The starting design was a nanobody (VHH), modelled against a largely helical hemerythrin-like domain-containing protein from Actinomycetes. None of the structures or outcomes described here was measured; all are computed predictions.

Target sequence: MTEGQRIVAWGDELIKLHDGFRRDLAGLRSSRAGAMDLRTHCLTFCDALHAHHEGEDNALFPHLGTEHPELAETLSRLRSEHRVVARLMERIRQLLDHDGTAIGEELDRLATELEAHLDYEEEQLVPILNKMLTLPEEV

Starting nanobody: QVQLVESGGGLVQAGGSLRLSCAASGSLSSALAVGWYRQAPGKQRELVAAILGGMGIYYADSVKGRFTLSRDNAKNTVYLQMNSLKPEDTAVYYCNVQSGKSYWGQGTQVTVSS

A model of the two together, with the target as the first chain:
Amino acid sequence: MTEGQRIVAWGDELIKLHDGFRRDLAGLRSSRAGAMDLRTHCLTFCDALHAHHEGEDNALFPHLGTEHPELAETLSRLRSEHRVVARLMERIRQLLDHDGTAIGEELDRLATELEAHLDYEEEQLVPILNKMLTLPEEV
Amino acid sequence: QVQLVESGGGLVQAGGSLRLSCAASGSLSSALAVGWYRQAPGKQRELVAAILGGMGIYYADSVKGRFTLSRDNAKNTVYLQMNSLKPEDTAVYYCNVQSGKSYWGQGTQVTVSS
Repeated sequence: MTEGQRIVAWGDELIKLHDGFRRDLAGLRSSRAGAMDLRTHCLTFCDALHAHHEGEDNALFPHLGTEHPELAETLSRLRSEHRVVARLMERIRQLLDHDGTAIGEELDRLATELEAHLDYEEEQLVPILNKMLTLPEEV
Repeated sequence: QVQLVESGGGLVQAGGSLRLSCAASGSLSSALAVGWYRQAPGKQRELVAAILGGMGIYYADSVKGRFTLSRDNAKNTVYLQMNSLKPEDTAVYYCNVQSGKSYWGQGTQVTVSS
């Protein structure tokens, strides 16, 4: 009956976060709201996605690579996909700084790349993340 | 080596609020995980809320909807906003950072009177 350590289902938490990105990007792609609202929402979305990938690249993936050496190729592919997504987001930022023409096309390209990336990451990592123990302690 | 200093604890009536702060001596942006644990007398330390690198925020079921974890990377500080406090929230609250090693602060006492 001892529940001395709670396991956080970090894979489920990843899916929740990713579903948020899927939902937000879908909202950006639909026709609505004026240009000011679109700019603010696009930049907010891009900042959040960048921060998510930065946390993965700088902290989570190095940890997983150490604990699961068999993931080396998977993690390399995921980092490469992050770079593709980053380039698309940079292009979107540039279009927003000018007049925003063709931003819908770039959002569609981002959606294609991001959805494939999120699906692959979830397929490969969620089972592993759901087995991660709660953070270790030394008390 | 990362040093962590918690503050913001105290005595509060049930239903009240407190905001805990944890100031870190180093960058939190590359930490694998940042969060708060608590330990009541005679009980095991339990996870309250945490961020794993790049992830959203996990909350224990007992605090979900009442507590909010946030961080300010520019100040290397993590916050726990605790609302609608209950006597069962009484504990010493510890900040934890996992960055290669696990680092703990000294703790800050939270006491919720009925």

Residues are numbered sequentially along each chain, rather than by an antibody scheme. The nanobody made most of its contacts through CDR2. Its Leu52 lay against target Trp10, Leu60 and Met132, its Met55 against Trp10 and Leu14, and its Tyr58 against Val8 and Trp10, while the backbone of its Gly54 hydrogen-bonded to target His52. In CDR1, Leu32 rested on target Leu60 and His63, and framework Trp104 reached target Val139. Each variant was compared with its parent, the best design up to that point.

The first variant, Leu52Met, changed the binder residue touching target Trp10, Leu60 and Met132. It was predicted to match the parent as a binder, and the parent was kept. Met52 held on to Trp10 and Met132, while binder Met55 took over the contact with target Leu60. The two similarly sized hydrophobic side chains seemed interchangeable here.

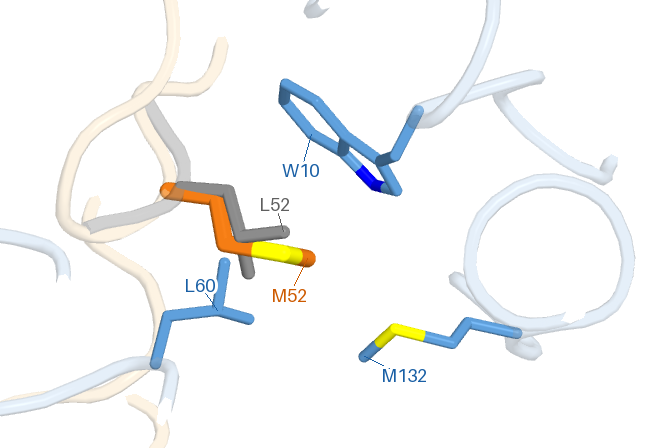
Leu52Met, with the old side chain in gray, the new one in orange, and target Trp10, Leu60 and Met132 in blue. Dashes in these pictures mark polar contacts in a single prediction; the text follows the consensus of the predictions, so the two can differ.

Ala31Leu/Leu52Lys altered the same position along with an alanine that grazed target Ala59. The predicted effect on binding was detrimental. Leu31 still only grazed Ala59, and Lys52 kept target Trp10 but lost Leu60 and Met132. A charge in hydrophobic surroundings was the likelier problem, although the mutations were not separated.

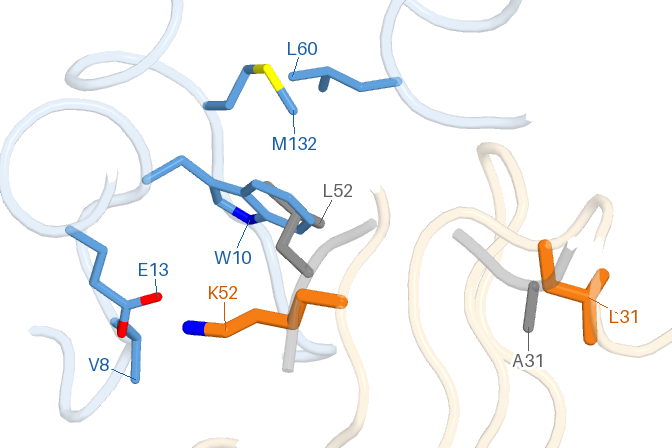
Ala31Leu/Leu52Lys near target Trp10, Leu60 and Met132.

Leu52Met/Met55Val revisited the first swap and also shortened the residue lying on target Trp10 and Leu14. The computed binding call was a gain, and this variant became the parent. Met52 touched target Trp10 and Met132, while Val55 kept the old methionine's partners and added target Glu13. Because Leu52Met alone had been neutral, the credit probably belonged to valine, whose compact, branched shape may fit better against this helix.

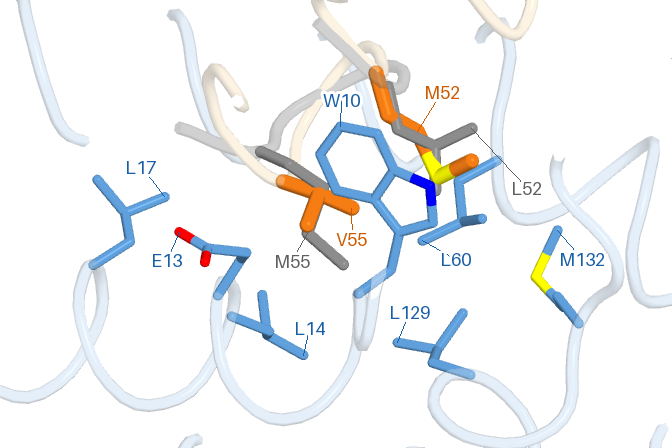
Leu52Met/Met55Val among target Trp10, Glu13, Leu14 and Met132.

Met52Thr/Ser102Asp replaced the methionine spanning target Trp10 and Met132, and a CDR3 serine that brushed target Pro136 and Glu137. The parent was predicted to remain by far the better binder. Thr52 touched only Trp10, and Asp102 settled against Pro136. Threonine was probably too short to fill the space, and an acid near Glu137 may have added to the cost.

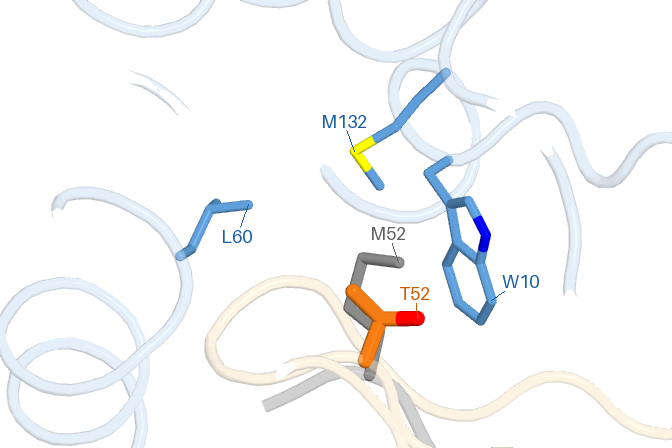
Met52Thr beside target Trp10, Leu60 and Met132.

Ala50Trp/Gly54Ser enlarged an alanine touching target Trp10 and the glycine bonded to target His52. The modelled effect on binding was strongly detrimental. Trp50 left Trp10 for target Thr134, while Ser54 kept the backbone hydrogen bond and added contacts with target His52 and Gly55. There may have been no room for a second large ring beside Trp10, though the serine could also have strained the loop.

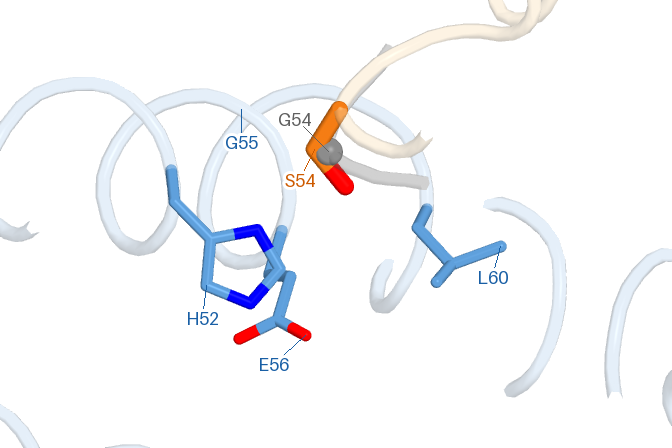
Gly54Ser beside target His52, Gly55 and Glu56.

Ser30Asn/Gly53Arg/Val55Asn changed a serine skimming target Asn58 and Ala59, a glycine skimming target Gly55, Glu56 and Leu60, and the valine on target Trp10, Glu13 and Leu14. The predicted binding call was a large loss. The variant could not be placed reliably on the target, so its contacts were unknown. Crowding by arginine, or a polar amide in valine's hydrophobic site, could plausibly have been responsible.

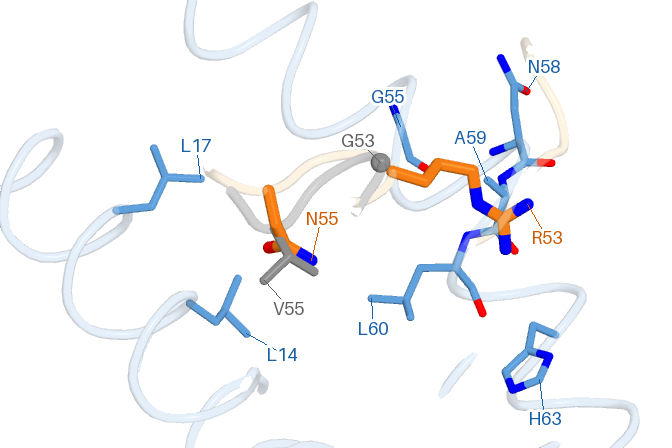
Gly53Arg and Val55Asn, laid onto the parent's pose, near target Leu14, Gly55, Ala59 and Leu60.

In Ala33Leu/Ile57Thr/Tyr58Val, the alanine had lacked any stable target contact, the isoleucine had lightly touched target Trp10 and Glu13, and the tyrosine had covered target Val8 and Trp10. This variant was predicted to outperform the parent, and replaced it. Leu33 now reached Trp10, Thr57 stayed marginal, and Val58 added Glu13 to the tyrosine's partners. Closer hydrophobic enclosure of Trp10 was a reasonable explanation, but no single mutation could be credited.

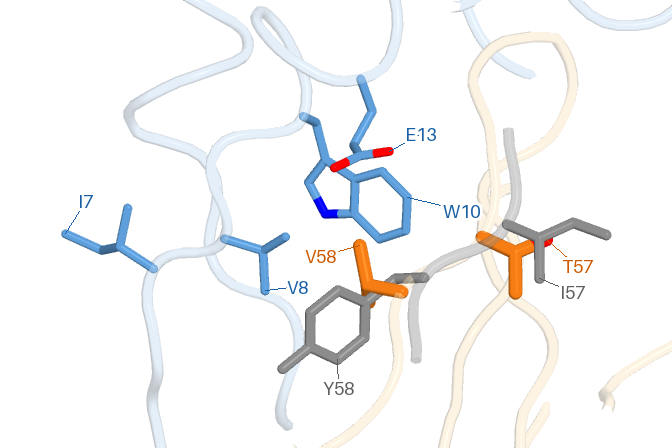
Ile57Thr and Tyr58Val beside target Val8, Trp10 and Glu13.

Val55Leu added one carbon to the side chain touching target Trp10, Glu13 and Leu14. Its expected effect on binding was detrimental. Leu55 kept Trp10 and Leu14 but missed Glu13, just as methionine had. Valine branches right next to the backbone, which may put its bulk where this surface can use it.

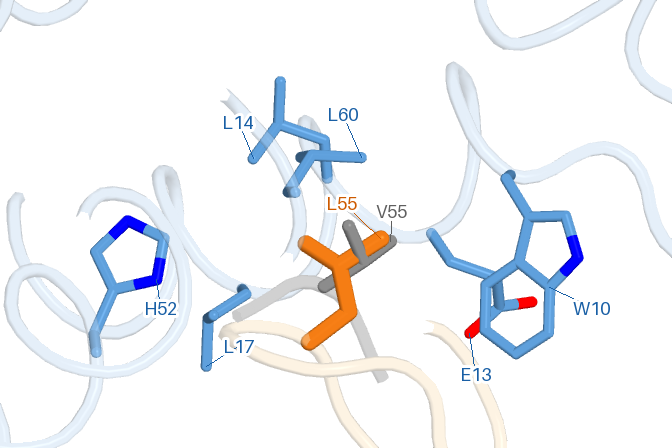
Val55Leu among target Trp10, Glu13 and Leu14.

Gly53Ala added a methyl group where the binder only brushed target Gly55 and Leu60. The modelled binding call was a gain, and the mutation was carried forward. Ala53 sat snugly against target Gly55. A glycine leaves a shallow hollow on a helix, which the methyl probably filled; alanine may also have stiffened the binder's loop.

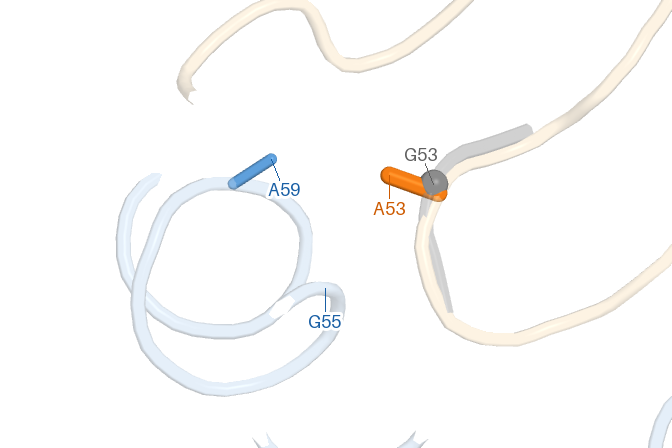
Gly53Ala facing target Gly55 and Ala59.

Ser29Phe/Leu32Ser/Gly56Leu changed a serine grazing target Asn58 and Ala59, the leucine on target Leu60 and His63, and a glycine grazing target Trp10. The parent was expected to bind far better. Neither Phe29 nor Ser32 held a stable contact. Leu56 reached target Trp10 and Leu14, but binder Val55 traded Trp10 for target Gly55, Ala53 lost its contact, and Gly54 lost its hydrogen bond. Binder Lys64 also came near the like-charged target Lys16. The variant appeared to have both lost a CDR1 anchor and unseated CDR2.

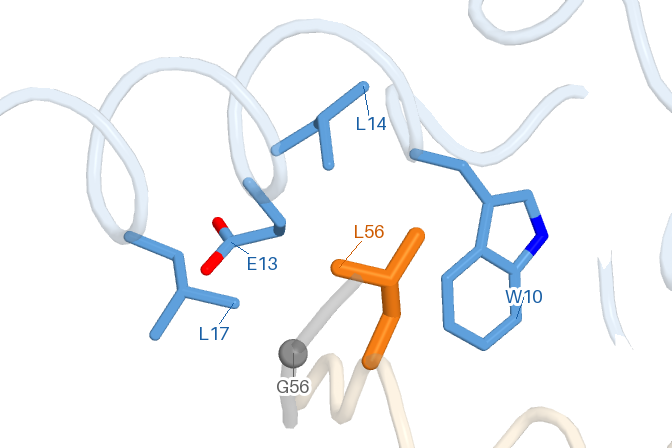
Gly56Leu near target Trp10, Glu13 and Leu14.

Ala50Trp/Met52Trp put large rings at two binder positions touching target Trp10, the second of which also touched Met132. The computed effect on binding was severely detrimental. The nanobody took a different pose, with Trp50 on target Glu54, Gly55 and Asn58, and Trp52 on target Gly55, Glu56 and Leu60. Both had left Trp10, suggesting that the original arrangement could not hold so much bulk.

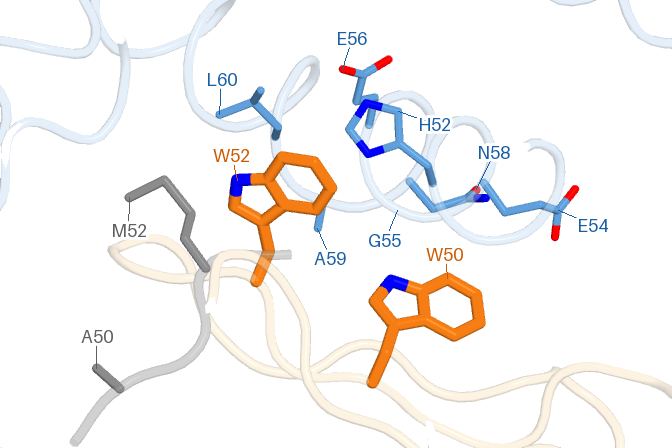
Ala50Trp/Met52Trp near target Glu54, Gly55, Glu56, Asn58 and Leu60.

Val55Leu was then tried in the parent carrying Ala53, where the valine still touched target Trp10, Glu13 and Leu14. The predicted binding call was a loss. Leucine again missed Glu13, and binder Ala50 also came away from Trp10. The same result in two backgrounds strengthened the inference that shape mattered here beyond hydrophobicity.

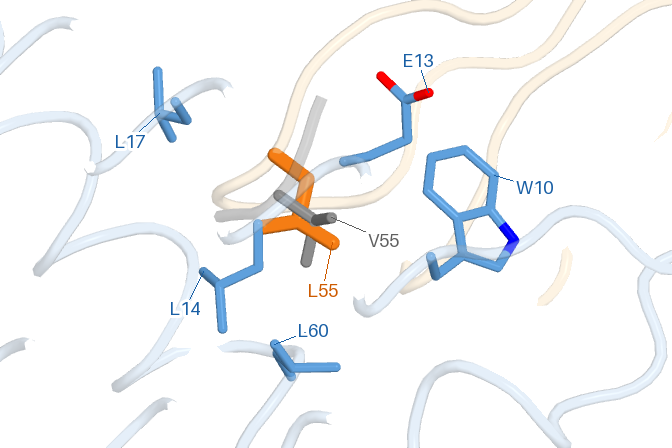
Val55Leu in the Ala53 background, with target Trp10, Glu13 and Leu14.

Ser29Lys/Leu32Val changed the serine skimming target Asn58 and Ala59 and shortened the leucine on target Leu60 and His63. The variant was predicted to bind about as well as the parent, which was retained. Lys29 leaned on Asn58, Val32 kept both of leucine's partners, and binder Met52 picked up Leu60. A smaller hydrophobic residue thus seemed adequate at binder position 32, where serine had lost contact.

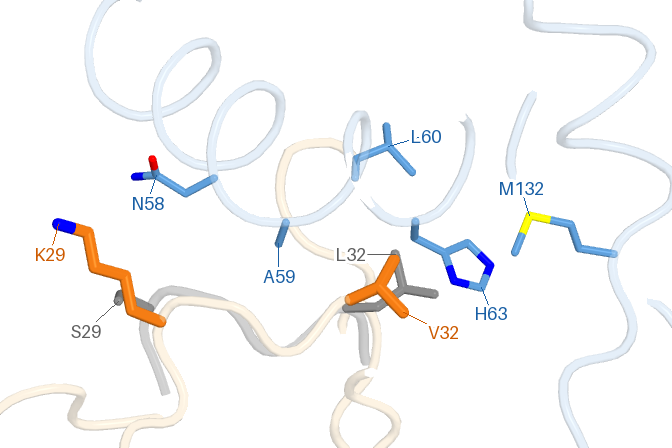
Ser29Lys/Leu32Val beside target Asn58, Leu60 and His63.

Leu33Ala/Gly54Tyr/Asn96Ser changed the leucine that by now touched target Trp10 and Thr134, the glycine bonded to target His52, and an asparagine brushing target Pro136. The modelled effect on binding was strongly detrimental. Ala33 kept only Trp10, and Ser96 remained marginal. Tyr54 preserved the backbone bond, donated or accepted another at the backbone of Trp10, and touched target Trp10, Leu14, His52, Glu56 and Leu60. However, the pose shifted. Binder Leu32 gained Trp10 and Met52 gained target Val8, but Ala50, Met52 and Ala53 lost target Trp10, Met132 and Gly55, respectively. The tyrosine's contacts may have come at the expense of its neighbors' fit.

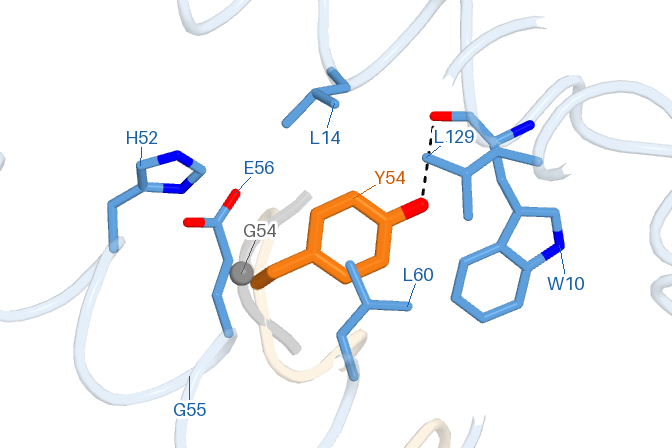
Gly54Tyr among target Trp10, Leu14, His52, Glu56 and Leu60.

Leu33Tyr placed an aromatic ring at the binder position touching target Trp10 and Thr134. The computed binding call was a loss. Tyr33 kept both partners and hydrogen-bonded to the backbone of target Leu133, while binder Val55 gained target Leu60. These contacts did not explain the result, although the cost of burying a larger, more polar side chain was one possibility.

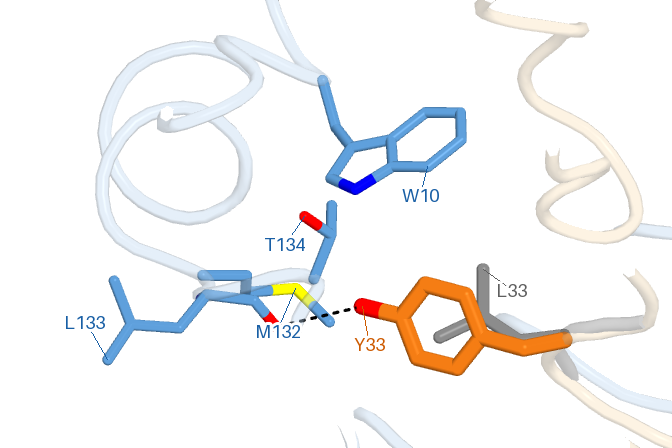
Leu33Tyr near target Trp10, Leu133 and Thr134.

Leu33Ile/Val58Tyr reshaped that same leucine and restored tyrosine in place of the valine on target Val8, Trp10 and Glu13. The parent was predicted to be matched as a binder, and it stayed. Ile33 touched only target Thr134, and Tyr58 gave up Glu13. Binder Val55 gained target Leu60, and Trp104 moved from target Pro136 to Leu135. Apparently neither Leu33 nor Val58 was indispensable, though the two mutations might have offset each other.

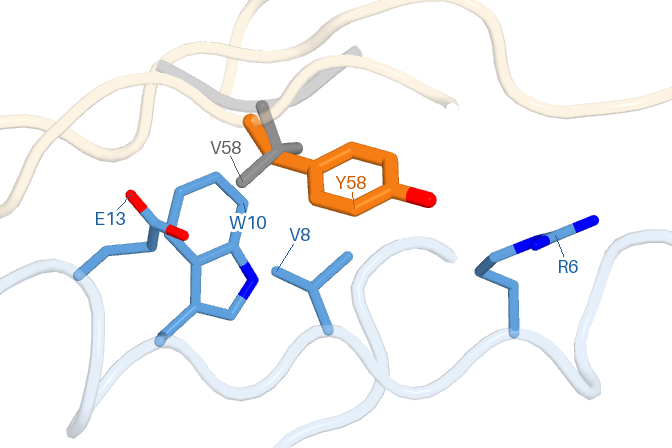
Val58Tyr beside target Val8, Trp10 and Glu13.

Ser29Val/Leu33His/Val58Pro altered the serine grazing target Asn58 and Ala59, together with the same leucine and valine flanking target Trp10. The expected effect on binding was heavily detrimental. Val29 met Asn58, but His33 kept only target Thr134 and Pro58 only target Val8. Binder Leu32 gained Trp10 and Met52 gained target Val8 and Glu13, while Ala50, Met52 and Ala53 again lost target Trp10, Met132 and Gly55. A polar ring and a backbone-constraining proline may together have disturbed the fit around Trp10.

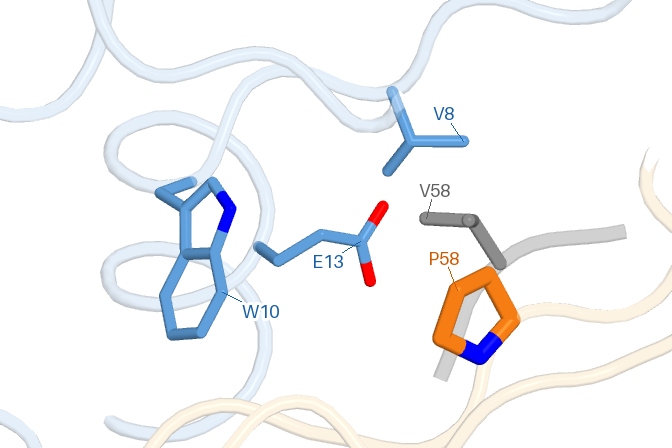
Val58Pro near target Val8, Trp10 and Glu13.

Ser30Asn/Gln98Asp changed a serine lightly touching target Asn58 and Ala59, and a CDR3 glutamine hydrogen-bonded to the backbone of target Thr134. The predicted binding call was a loss. Asn30 remained as peripheral as the serine, while Asp98 made no lasting contact. The missing bond was the likelier cause, since aspartate is shorter than glutamine and lacks its hydrogen-bond donor.

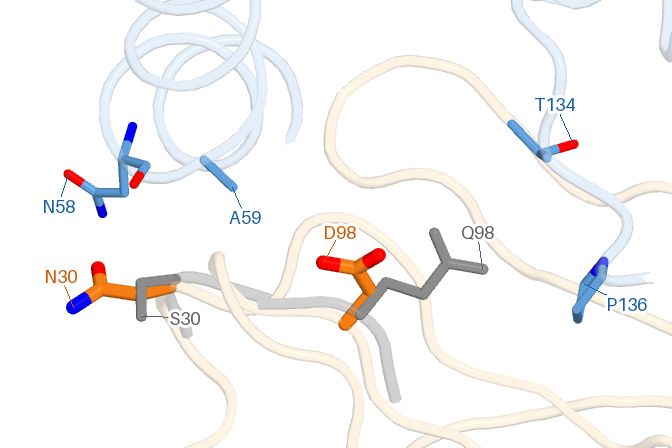
Ser30Asn/Gln98Asp near target Asn58, Ala59, Thr134 and Pro136.

The best design overall was therefore the Gly53Ala variant, which differed from the start by Ala33Leu/Leu52Met/Gly53Ala/Met55Val/Ile57Thr/Tyr58Val. It was predicted to bind far better than the starting nanobody, and its interface was modelled with confidence.

Final nanobody: QVQLVESGGGLVQAGGSLRLSCAASGSLSSALLVGWYRQAPGKQRELVAAIMAGVGTVYADSVKGRFTLSRDNAKNTVYLQMNSLKPEDTAVYYCNVQSGKSYWGQGTQVTVSS

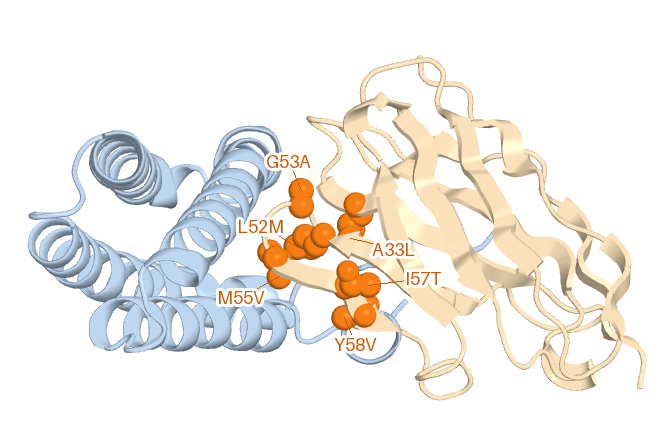
The whole final complex, with the target in pale blue, the binder in pale orange, and side chains that differ from the start as orange spheres.

Taken together, the predictions favored a binder that surrounded target Trp10 with small and medium hydrophobic side chains, at binder positions 33, 50, 52, 55 and 58. They favored alanine at 50, methionine or leucine at 52 to reach target Met132, and valine at 55, the clearest preference. Leucine at 33 with valine at 58 served about as well as isoleucine with tyrosine. Nearby, the binder did best with alanine at 53 against target Gly55, glycine at 54 with its backbone bonded to target His52, and leucine or valine at 32 over target Leu60 and His63. On the target's C-terminal loop, binder Gln98 and Tyr37 hydrogen-bonded to the backbone of Thr134, with Tyr37 also touching Leu135 and Pro136, and binder Trp104 touching Pro136. These last two binder residues were never varied.

The predictions argued against leucine at binder position 55 and tyrosine at 33. Less directly, because the mutations came in combinations, they also disfavored bulky residues at 50, 52, 53, 54 and 56, polar or charged replacements in the hydrophobic sites, proline at 58, and aspartate at 98. What they favored overall was a close fit that left neighboring contacts intact, rather than simply more contacts.